Designing a nanobody against Leptospira FlgN

The target is the flagellar protein FlgN from Leptospira, possibly a single domain of it: MSILPSKHLNSMEDKLASLYQGKLSLLDELISLQKRQLEVLGFGDGEGAAKLESKNSDLVEKMRSLDRKIAQLEESAPQSLNIIRLSDEMFQKLEESRELNSKVGDKMEEILHEYRKELNQVQVKIQLKKFLTHRKQDWKTGTC

The binder is a nanobody (VHH), numbered sequentially along its chain, and starts as: EVQLVESGGGLVQAGGSLRLSCVASGIDVDLRDMAWYRQPPGNERDWVATIDDDVIAYADSVKGRFTVSRDNAKNTLYLQMNSLEPEDTATYYCWDFDNNIWGQGTLVTVSS

Here is the predicted structure of the unmutated complex.
Amino acid sequence: MSILPSKHLNSMEDKLASLYQGKLSLLDELISLQKRQLEVLGFGDGEGAAKLESKNSDLVEKMRSLDRKIAQLEESAPQSLNIIRLSDEMFQKLEESRELNSKVGDKMEEILHEYRKELNQVQVKIQLKKFLTHRKQDWKTGTC
Amino acid sequence: EVQLVESGGGLVQAGGSLRLSCVASGIDVDLRDMAWYRQPPGNERDWVATIDDDVIAYADSVKGRFTVSRDNAKNTLYLQMNSLEPEDTATYYCWDFDNNIWGQGTLVTVSS
């Protein structure tokens, strides 16, 4: 008798394993996108980063859908070596994604800091130009 | 009674393509969470792909080469397999999560 397909064995385990494997695949895709996001942020490509963030959000929503079913099955599914292995792998990928997300946040902060610095310099130059233009007009009229 | 029948397996050269079909009866394929699995000769079954509502996920070994789709008019789940490699040799099964029902499988042999 083959383990696959089997009506006596592992139906709830098989369902849970399939959902874990699906989530692992989505996590790998998210990690790949987060690495690309760090790369485009390194080049200052804000539009590219926004497109990647939208794709990240889509993946998170897909994983949230799987998580609801996973949570329901975990209450009653047996703990097997296969389920423990998949859970450990999922935990490792979640930790990696969390670390990458932190790095993305740090890079965004760095880029925003440089934009604020440039904007302040531009605003200072605009105010100085307005001041010099006003002073030039007063001087040109010669009333002093 | 719910039944799943896989077909489309056969012998194909490496680099070739096959489309597997999983014809369902007793359920609407469109409304089901389903998966493709495969069992290589002498090995345990491997997950290939999951389709859960609008979510489709693939095993890394097949991503970019395999595509899951549904044809609601024919009540059929498909697995399009491109760029086949000898490592893809296996019996392929479709699976209905909600009813815990497997098909009988269809054999795919990829020769070098």

The site on FlgN is mostly helical. It includes a stretch from Ser11 to Glu29, another from Lys62 to Lys69, and Leu4 in a loop. All structures and outcomes here are computed, and none has been checked by experiment. Each variant is made from the best design so far, the incumbent, and compared with it. The starting nanobody has no reliably modelled position on the target.

What happens when the binder's Asp52, in CDR2, is mutated to Val? The mutation is predicted to be beneficial, and this variant becomes the incumbent. A defined complex now emerges, with Val52 resting against target Leu66 and Lys69. A small hydrophobic side chain probably suits the leucine and the lysine's hydrocarbon stem better than a carboxylate does.

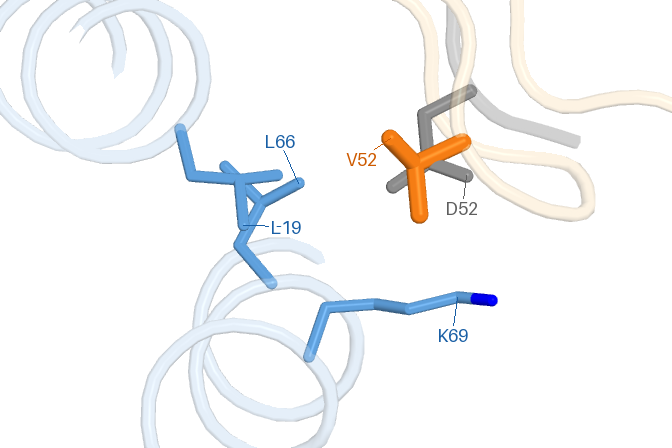
Asp52 to Val beside target Leu19, Leu66 and Lys69, with the old side chain gray, the new one orange and target residues blue. In every panel, a dashed line is a polar contact in that particular model; the discussion ignores those that don't recur across predictions.

How does the binder fare with Val52 to Met plus Asn100 to Asp in CDR3? It ranks lower. Val52 lay against target Leu66 and Lys69, and Asn100 against target Ser11, but the variant cannot be placed with confidence. Either the longer methionine or the added charge could be responsible.

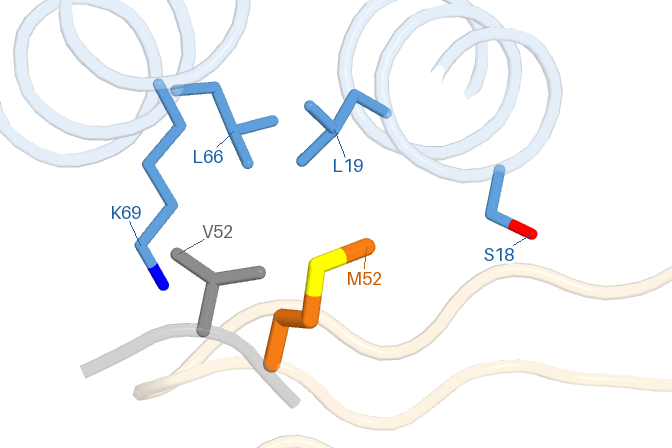
Val52 to Met, with target Ser18, Leu19, Leu66 and Lys69.

What about Ala35 to His in CDR1, together with Phe97 to Tyr in CDR3? The pair is expected to hurt. In the incumbent, Ala35 just grazes target Ser18, while Phe97 contacts target Lys15, Ser18 and Leu19. The variant has no dependable binding mode. Both mutations add bulk and polarity near Ser18, which may crowd the interface, though their effects cannot be separated.

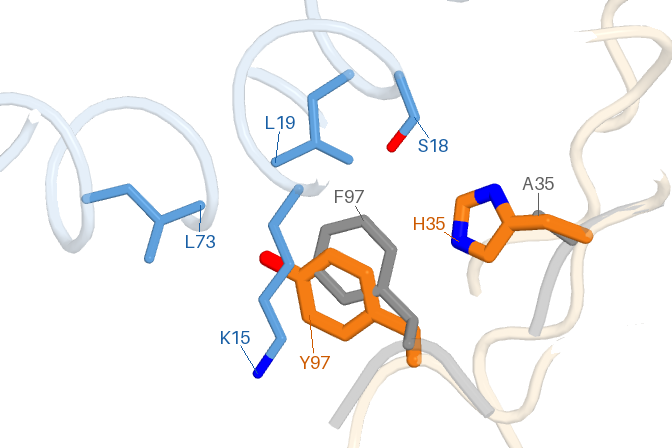
Phe97 to Tyr and Ala35 to His, with target Lys15, Ser18, Leu19 and Leu73.

What does Asp33 to Val do in CDR1? It is predicted to be strongly deleterious. Asp33 forms a salt bridge with target Lys69, which valine cannot make, and the modelled docking becomes uncertain. The same substitution helped at position 52, but here the negative charge appears to anchor the binder.

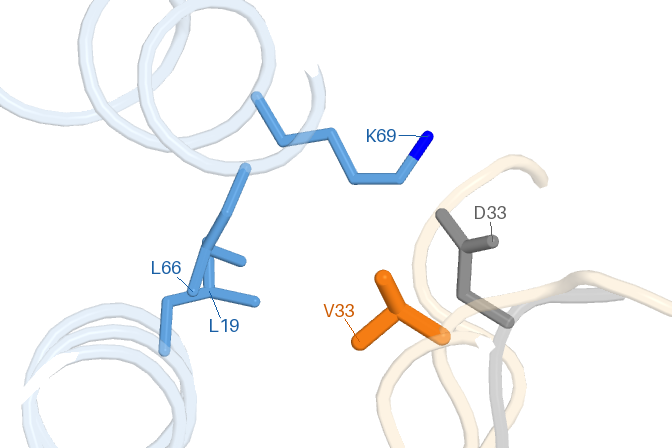
Asp33 to Val, with target Leu19, Leu66 and Lys69.

How does Thr50 to Gln in CDR2 compare? It ranks far higher and becomes the incumbent. Both threonine and glutamine hydrogen-bond to target Ser18, so the visible gains lie nearby. Binder Trp47 now packs against Ser18 and hydrogen-bonds to it, and Val52 reaches target Leu19. The longer side chain may let this face of the nanobody settle more snugly on the helix.

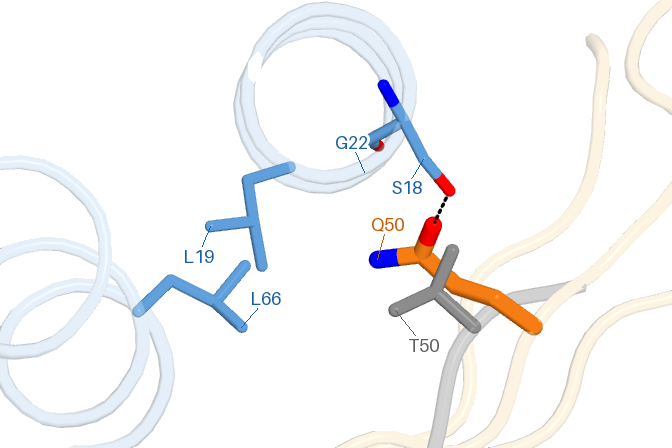
Thr50 to Gln, with target Ser18, Leu19, Gly22 and Leu66.

What is the effect of Tyr58 to Phe, also in CDR2? It is predicted to be neutral, so Tyr58 stays. Either residue hydrogen-bonds to target Ser25 through its backbone, which suggests that the tyrosine hydroxyl contributes little.

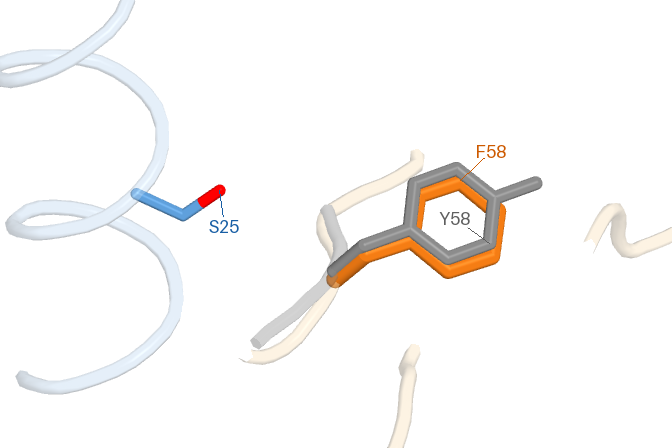
Tyr58 to Phe, with target Ser25.

What follows from Ala57 to Ser in CDR2, combined with Phe97 to Met? This variant outperforms the incumbent in silico, and both mutations are carried forward. Ser57 sits against target Gly22 as alanine did, and Met97 keeps phenylalanine's contacts with target Lys15 and Leu19.

Around them, binder Asp33 gains a salt bridge to Lys15, Tyr37 a hydrogen bond to target Ser18, and Gln50 another to that serine's backbone. Binder Asp53 loses its hydrogen bond to target Ser65, and Trp95 its contact with Ser18. Flexible methionine may allow this adjustment, but neither mutation can take the credit alone.

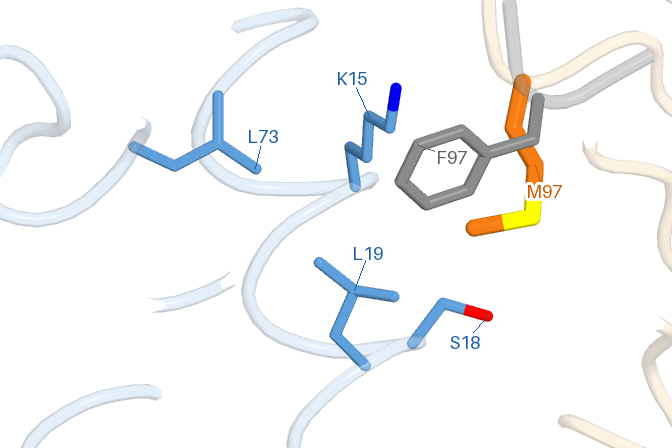
Phe97 to Met, with target Lys15, Ser18, Leu19 and Leu73.

What if Tyr58 is mutated to Glu? The ranking hardly moves, and the incumbent stands. The backbone hydrogen bond to target Ser25 survives. Glu58 brings a negative charge close to target Glu29, while binder Asn100 gains a hydrogen bond to target Ser11. Any repulsion seems to be small or offset.

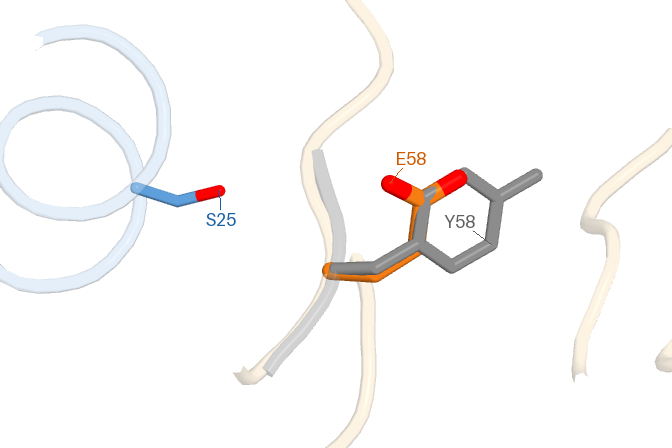
Tyr58 to Glu, with target Ser25.

And if Gln50 to Ile accompanies Tyr58 to Glu? The combination is computed to be about neutral and is not kept. Glutamine's hydrogen bonds to target Ser18 give way to isoleucine packing against target Ser18, Gly22 and Leu66, and binder Trp47 also loses its hydrogen bond to Ser18. Glu58 retains the backbone bond to target Ser25.

Meanwhile, binder Arg45 forms a salt bridge with target Asp14, and Ser57 hydrogen-bonds to the Gly22 backbone and touches target Leu26. Since Glu58 alone changed little, the new packing and polar contacts plausibly compensate for the bonds lost with glutamine.

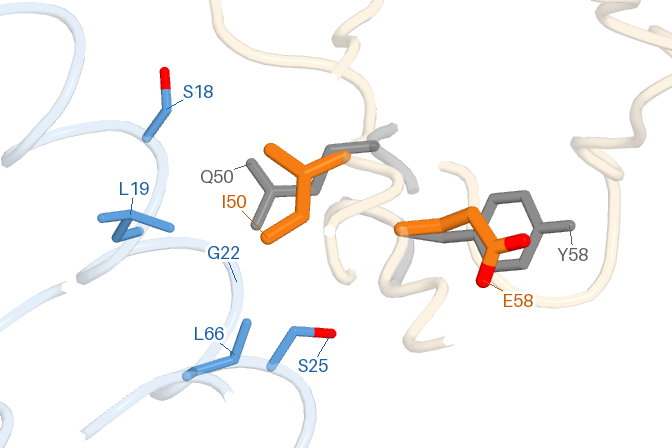
Gln50 to Ile and Tyr58 to Glu, with target Ser18, Leu19, Gly22, Ser25 and Leu66.

How does Val52 to His turn out? It is computed to be highly unfavorable. Valine nestles against target Leu19, Leu66 and Lys69. Histidine keeps Leu66 and Lys69 and packs against target Ser65, hydrogen-bonding to its side chain and backbone. However, it gives up Leu19, and binder Tyr37 loses its bond to target Ser18. The added hydrogen bonds apparently cannot replace a compact hydrophobic fit.

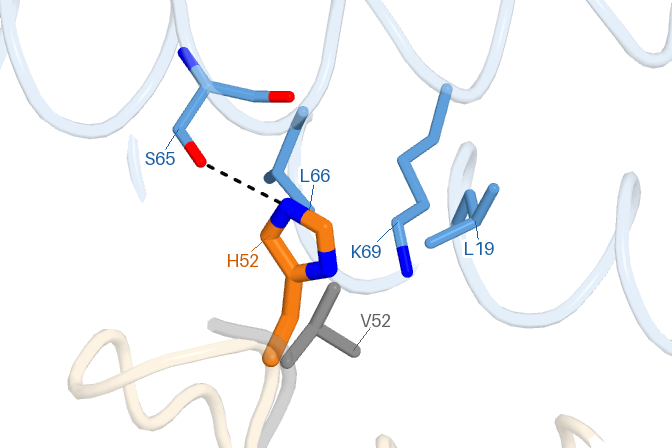
Val52 to His, with target Leu19, Ser65, Leu66 and Lys69.

What comes of Asp98 to Asn in CDR3? The variant ranks about level with the incumbent, which is retained. A salt bridge to target Lys15 dwindles to a faint contact. Binder Asp33 also loses its bridge to Lys15, and Met97 trades packing against that lysine for a backbone hydrogen bond. Charge pairing with Lys15 therefore looks replaceable.

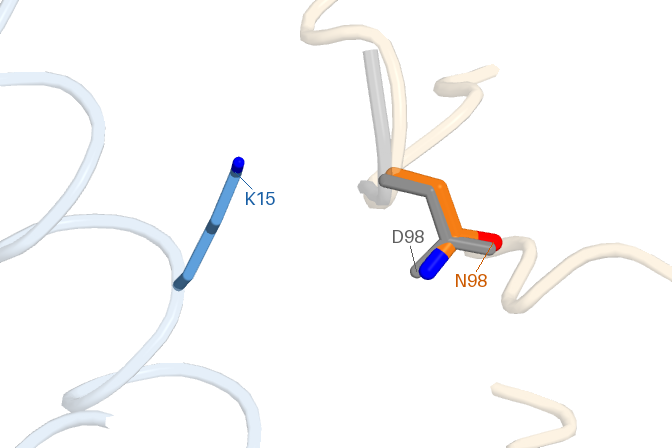
Asp98 to Asn, with target Lys15.

Where does Trp95 to Tyr, in CDR3, leave the design? It underperforms in silico. Tryptophan spans target Asp14 and Lys15, whereas tyrosine reaches only Asp14. Binder Met97 picks up contact with target Ser18, but the salt bridge from Asp33 to Lys15 disappears. The broader indole ring probably covers this part of the helix better.

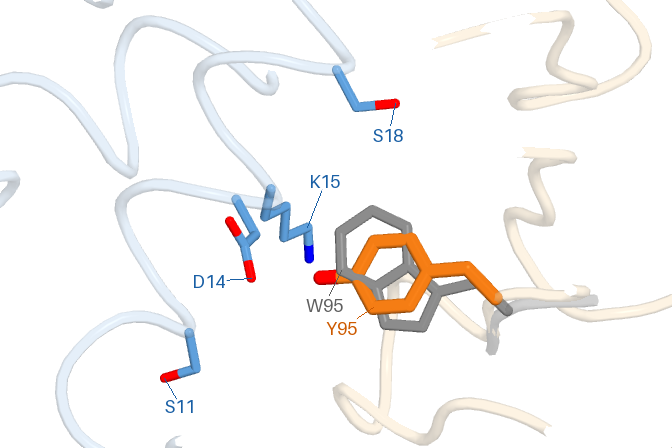
Trp95 to Tyr, with target Ser11, Asp14, Lys15 and Ser18.

What does the binder gain or lose from Ser57 to Tyr? The mutation is expected to hurt. Serine lies against target Gly22, and tyrosine extends that contact to target Leu26 and Leu66, but binder Val52 loses touch with Leu66. Glycine lets a partner approach the helix closely, so a large ring here may hold neighboring residues away.

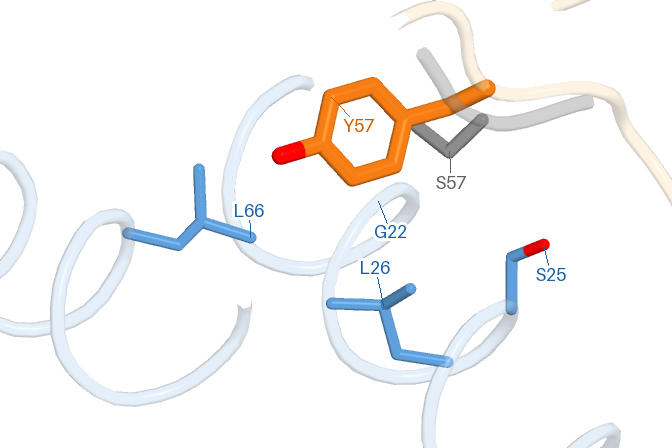
Ser57 to Tyr, with target Gly22, Ser25, Leu26 and Leu66.

What is the result of the binder's Asp28 to Asn in CDR1, paired with Met97 to Phe? The variant ranks far lower. Binder position 28 has no lasting target contact in either form, and Phe97 touches target Lys15 and Leu19 just as methionine does. Yet the nanobody shifts on the target. Its Asp33 and Asp98 lose their salt bridges to Lys15, and its Lys63 loses one to target Glu29, while Asp53 regains a hydrogen bond to target Ser65. The rigid ring could drive the shift, but an indirect effect of Asn28 cannot be excluded.

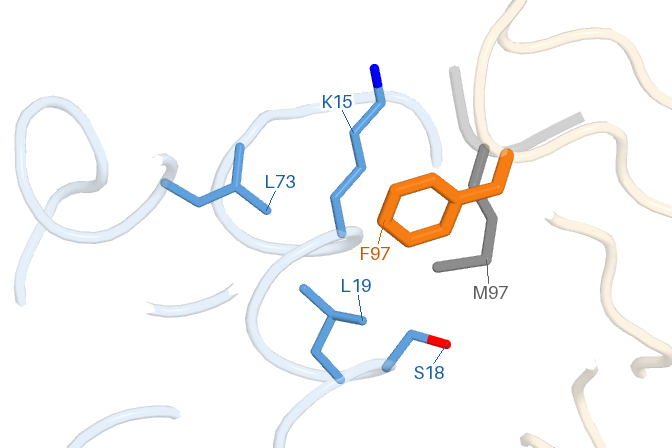
Met97 to Phe, with target Lys15, Ser18, Leu19 and Leu73.

How does Tyr58 to Leu perform? No appreciable change is predicted, and tyrosine remains. The backbone bond to target Ser25 persists, and binder Lys63 adds packing against that serine. As with phenylalanine and glutamate, the side chain seems to matter little.

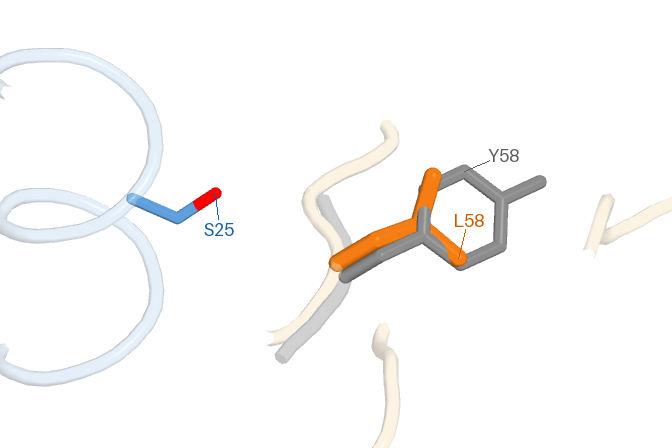
Tyr58 to Leu, with target Ser25.

What happens with Ser57 to His? It is predicted to be severely deleterious. Histidine keeps serine's contact with target Gly22 and spreads onto target Ser25 and Leu26. Binder Tyr58 and Lys63 lose backbone-mediated hydrogen bonds with Ser25, and Asp33 loses its bridge to target Lys15. New contacts from binder Arg45 to target Asp14, Asp53 to target Ser65, and Trp102 to target Pro5 do not rescue it. Like tyrosine, histidine is probably too bulky here.

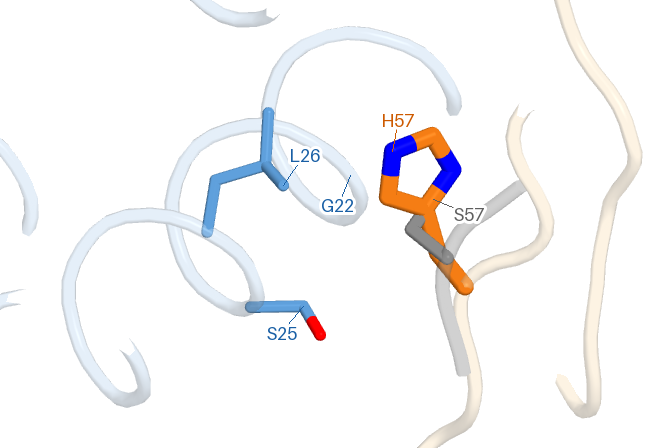
Ser57 to His, with target Gly22, Ser25 and Leu26.

How do Gln50 to Thr and Met97 to Phe behave together? They underperform by a wide margin in silico. The incumbent has Gln50 hydrogen-bonded to target Ser18 and Met97 against target Lys15 and Leu19, but the variant yields no trustworthy complex. The direction fits the earlier gain from glutamine, although the blame cannot be divided. An earlier incumbent did dock with Thr50 and Phe97, differing only in having Ala57, and the contacts do not explain that contrast.

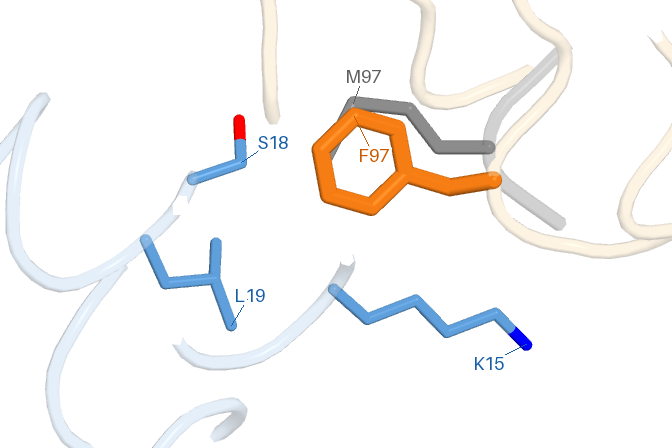
Met97 to Phe, with target Lys15, Ser18 and Leu19.

The best design overall carries Thr50 to Gln, Asp52 to Val, Ala57 to Ser and Phe97 to Met. It ranks far above the start and has a confidently predicted interface: EVQLVESGGGLVQAGGSLRLSCVASGIDVDLRDMAWYRQPPGNERDWVAQIVDDVISYADSVKGRFTVSRDNAKNTLYLQMNSLEPEDTATYYCWDMDNNIWGQGTLVTVSS

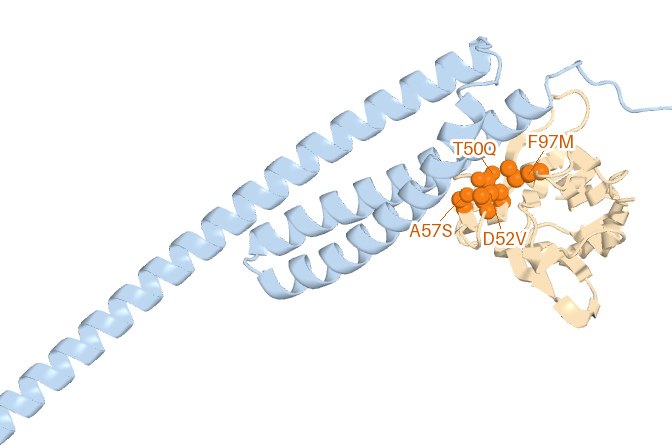
The whole final complex, with the target pale blue, the binder pale orange and side chains that differ from the start as orange spheres.

What does this target want from a binder? The predictions favor an acidic residue at binder position 33, paired with target Lys69, and a compact hydrophobic one at 52, against target Leu19, Leu66 and Lys69. At position 50 they prefer glutamine to threonine, with isoleucine a plausible alternative. Framework residues Tyr37 and Trp47 join Gln50 around target Ser18, while binder Lys63 engages target Ser25 and Glu29.

They also favor a small side chain at binder position 57, facing target Gly22, and tryptophan at 95, across target Asp14 and Lys15. Methionine looks suitable at 97, although it was never tested alone. Position 58 works through its backbone and tolerates varied side chains, and the charge at 98 appears optional. The changes to avoid, as modelled, are removing the charge at 33, putting aspartate or histidine at 52, shrinking the ring at 95 and adding a ring at 57, even when a mutation brings new contacts.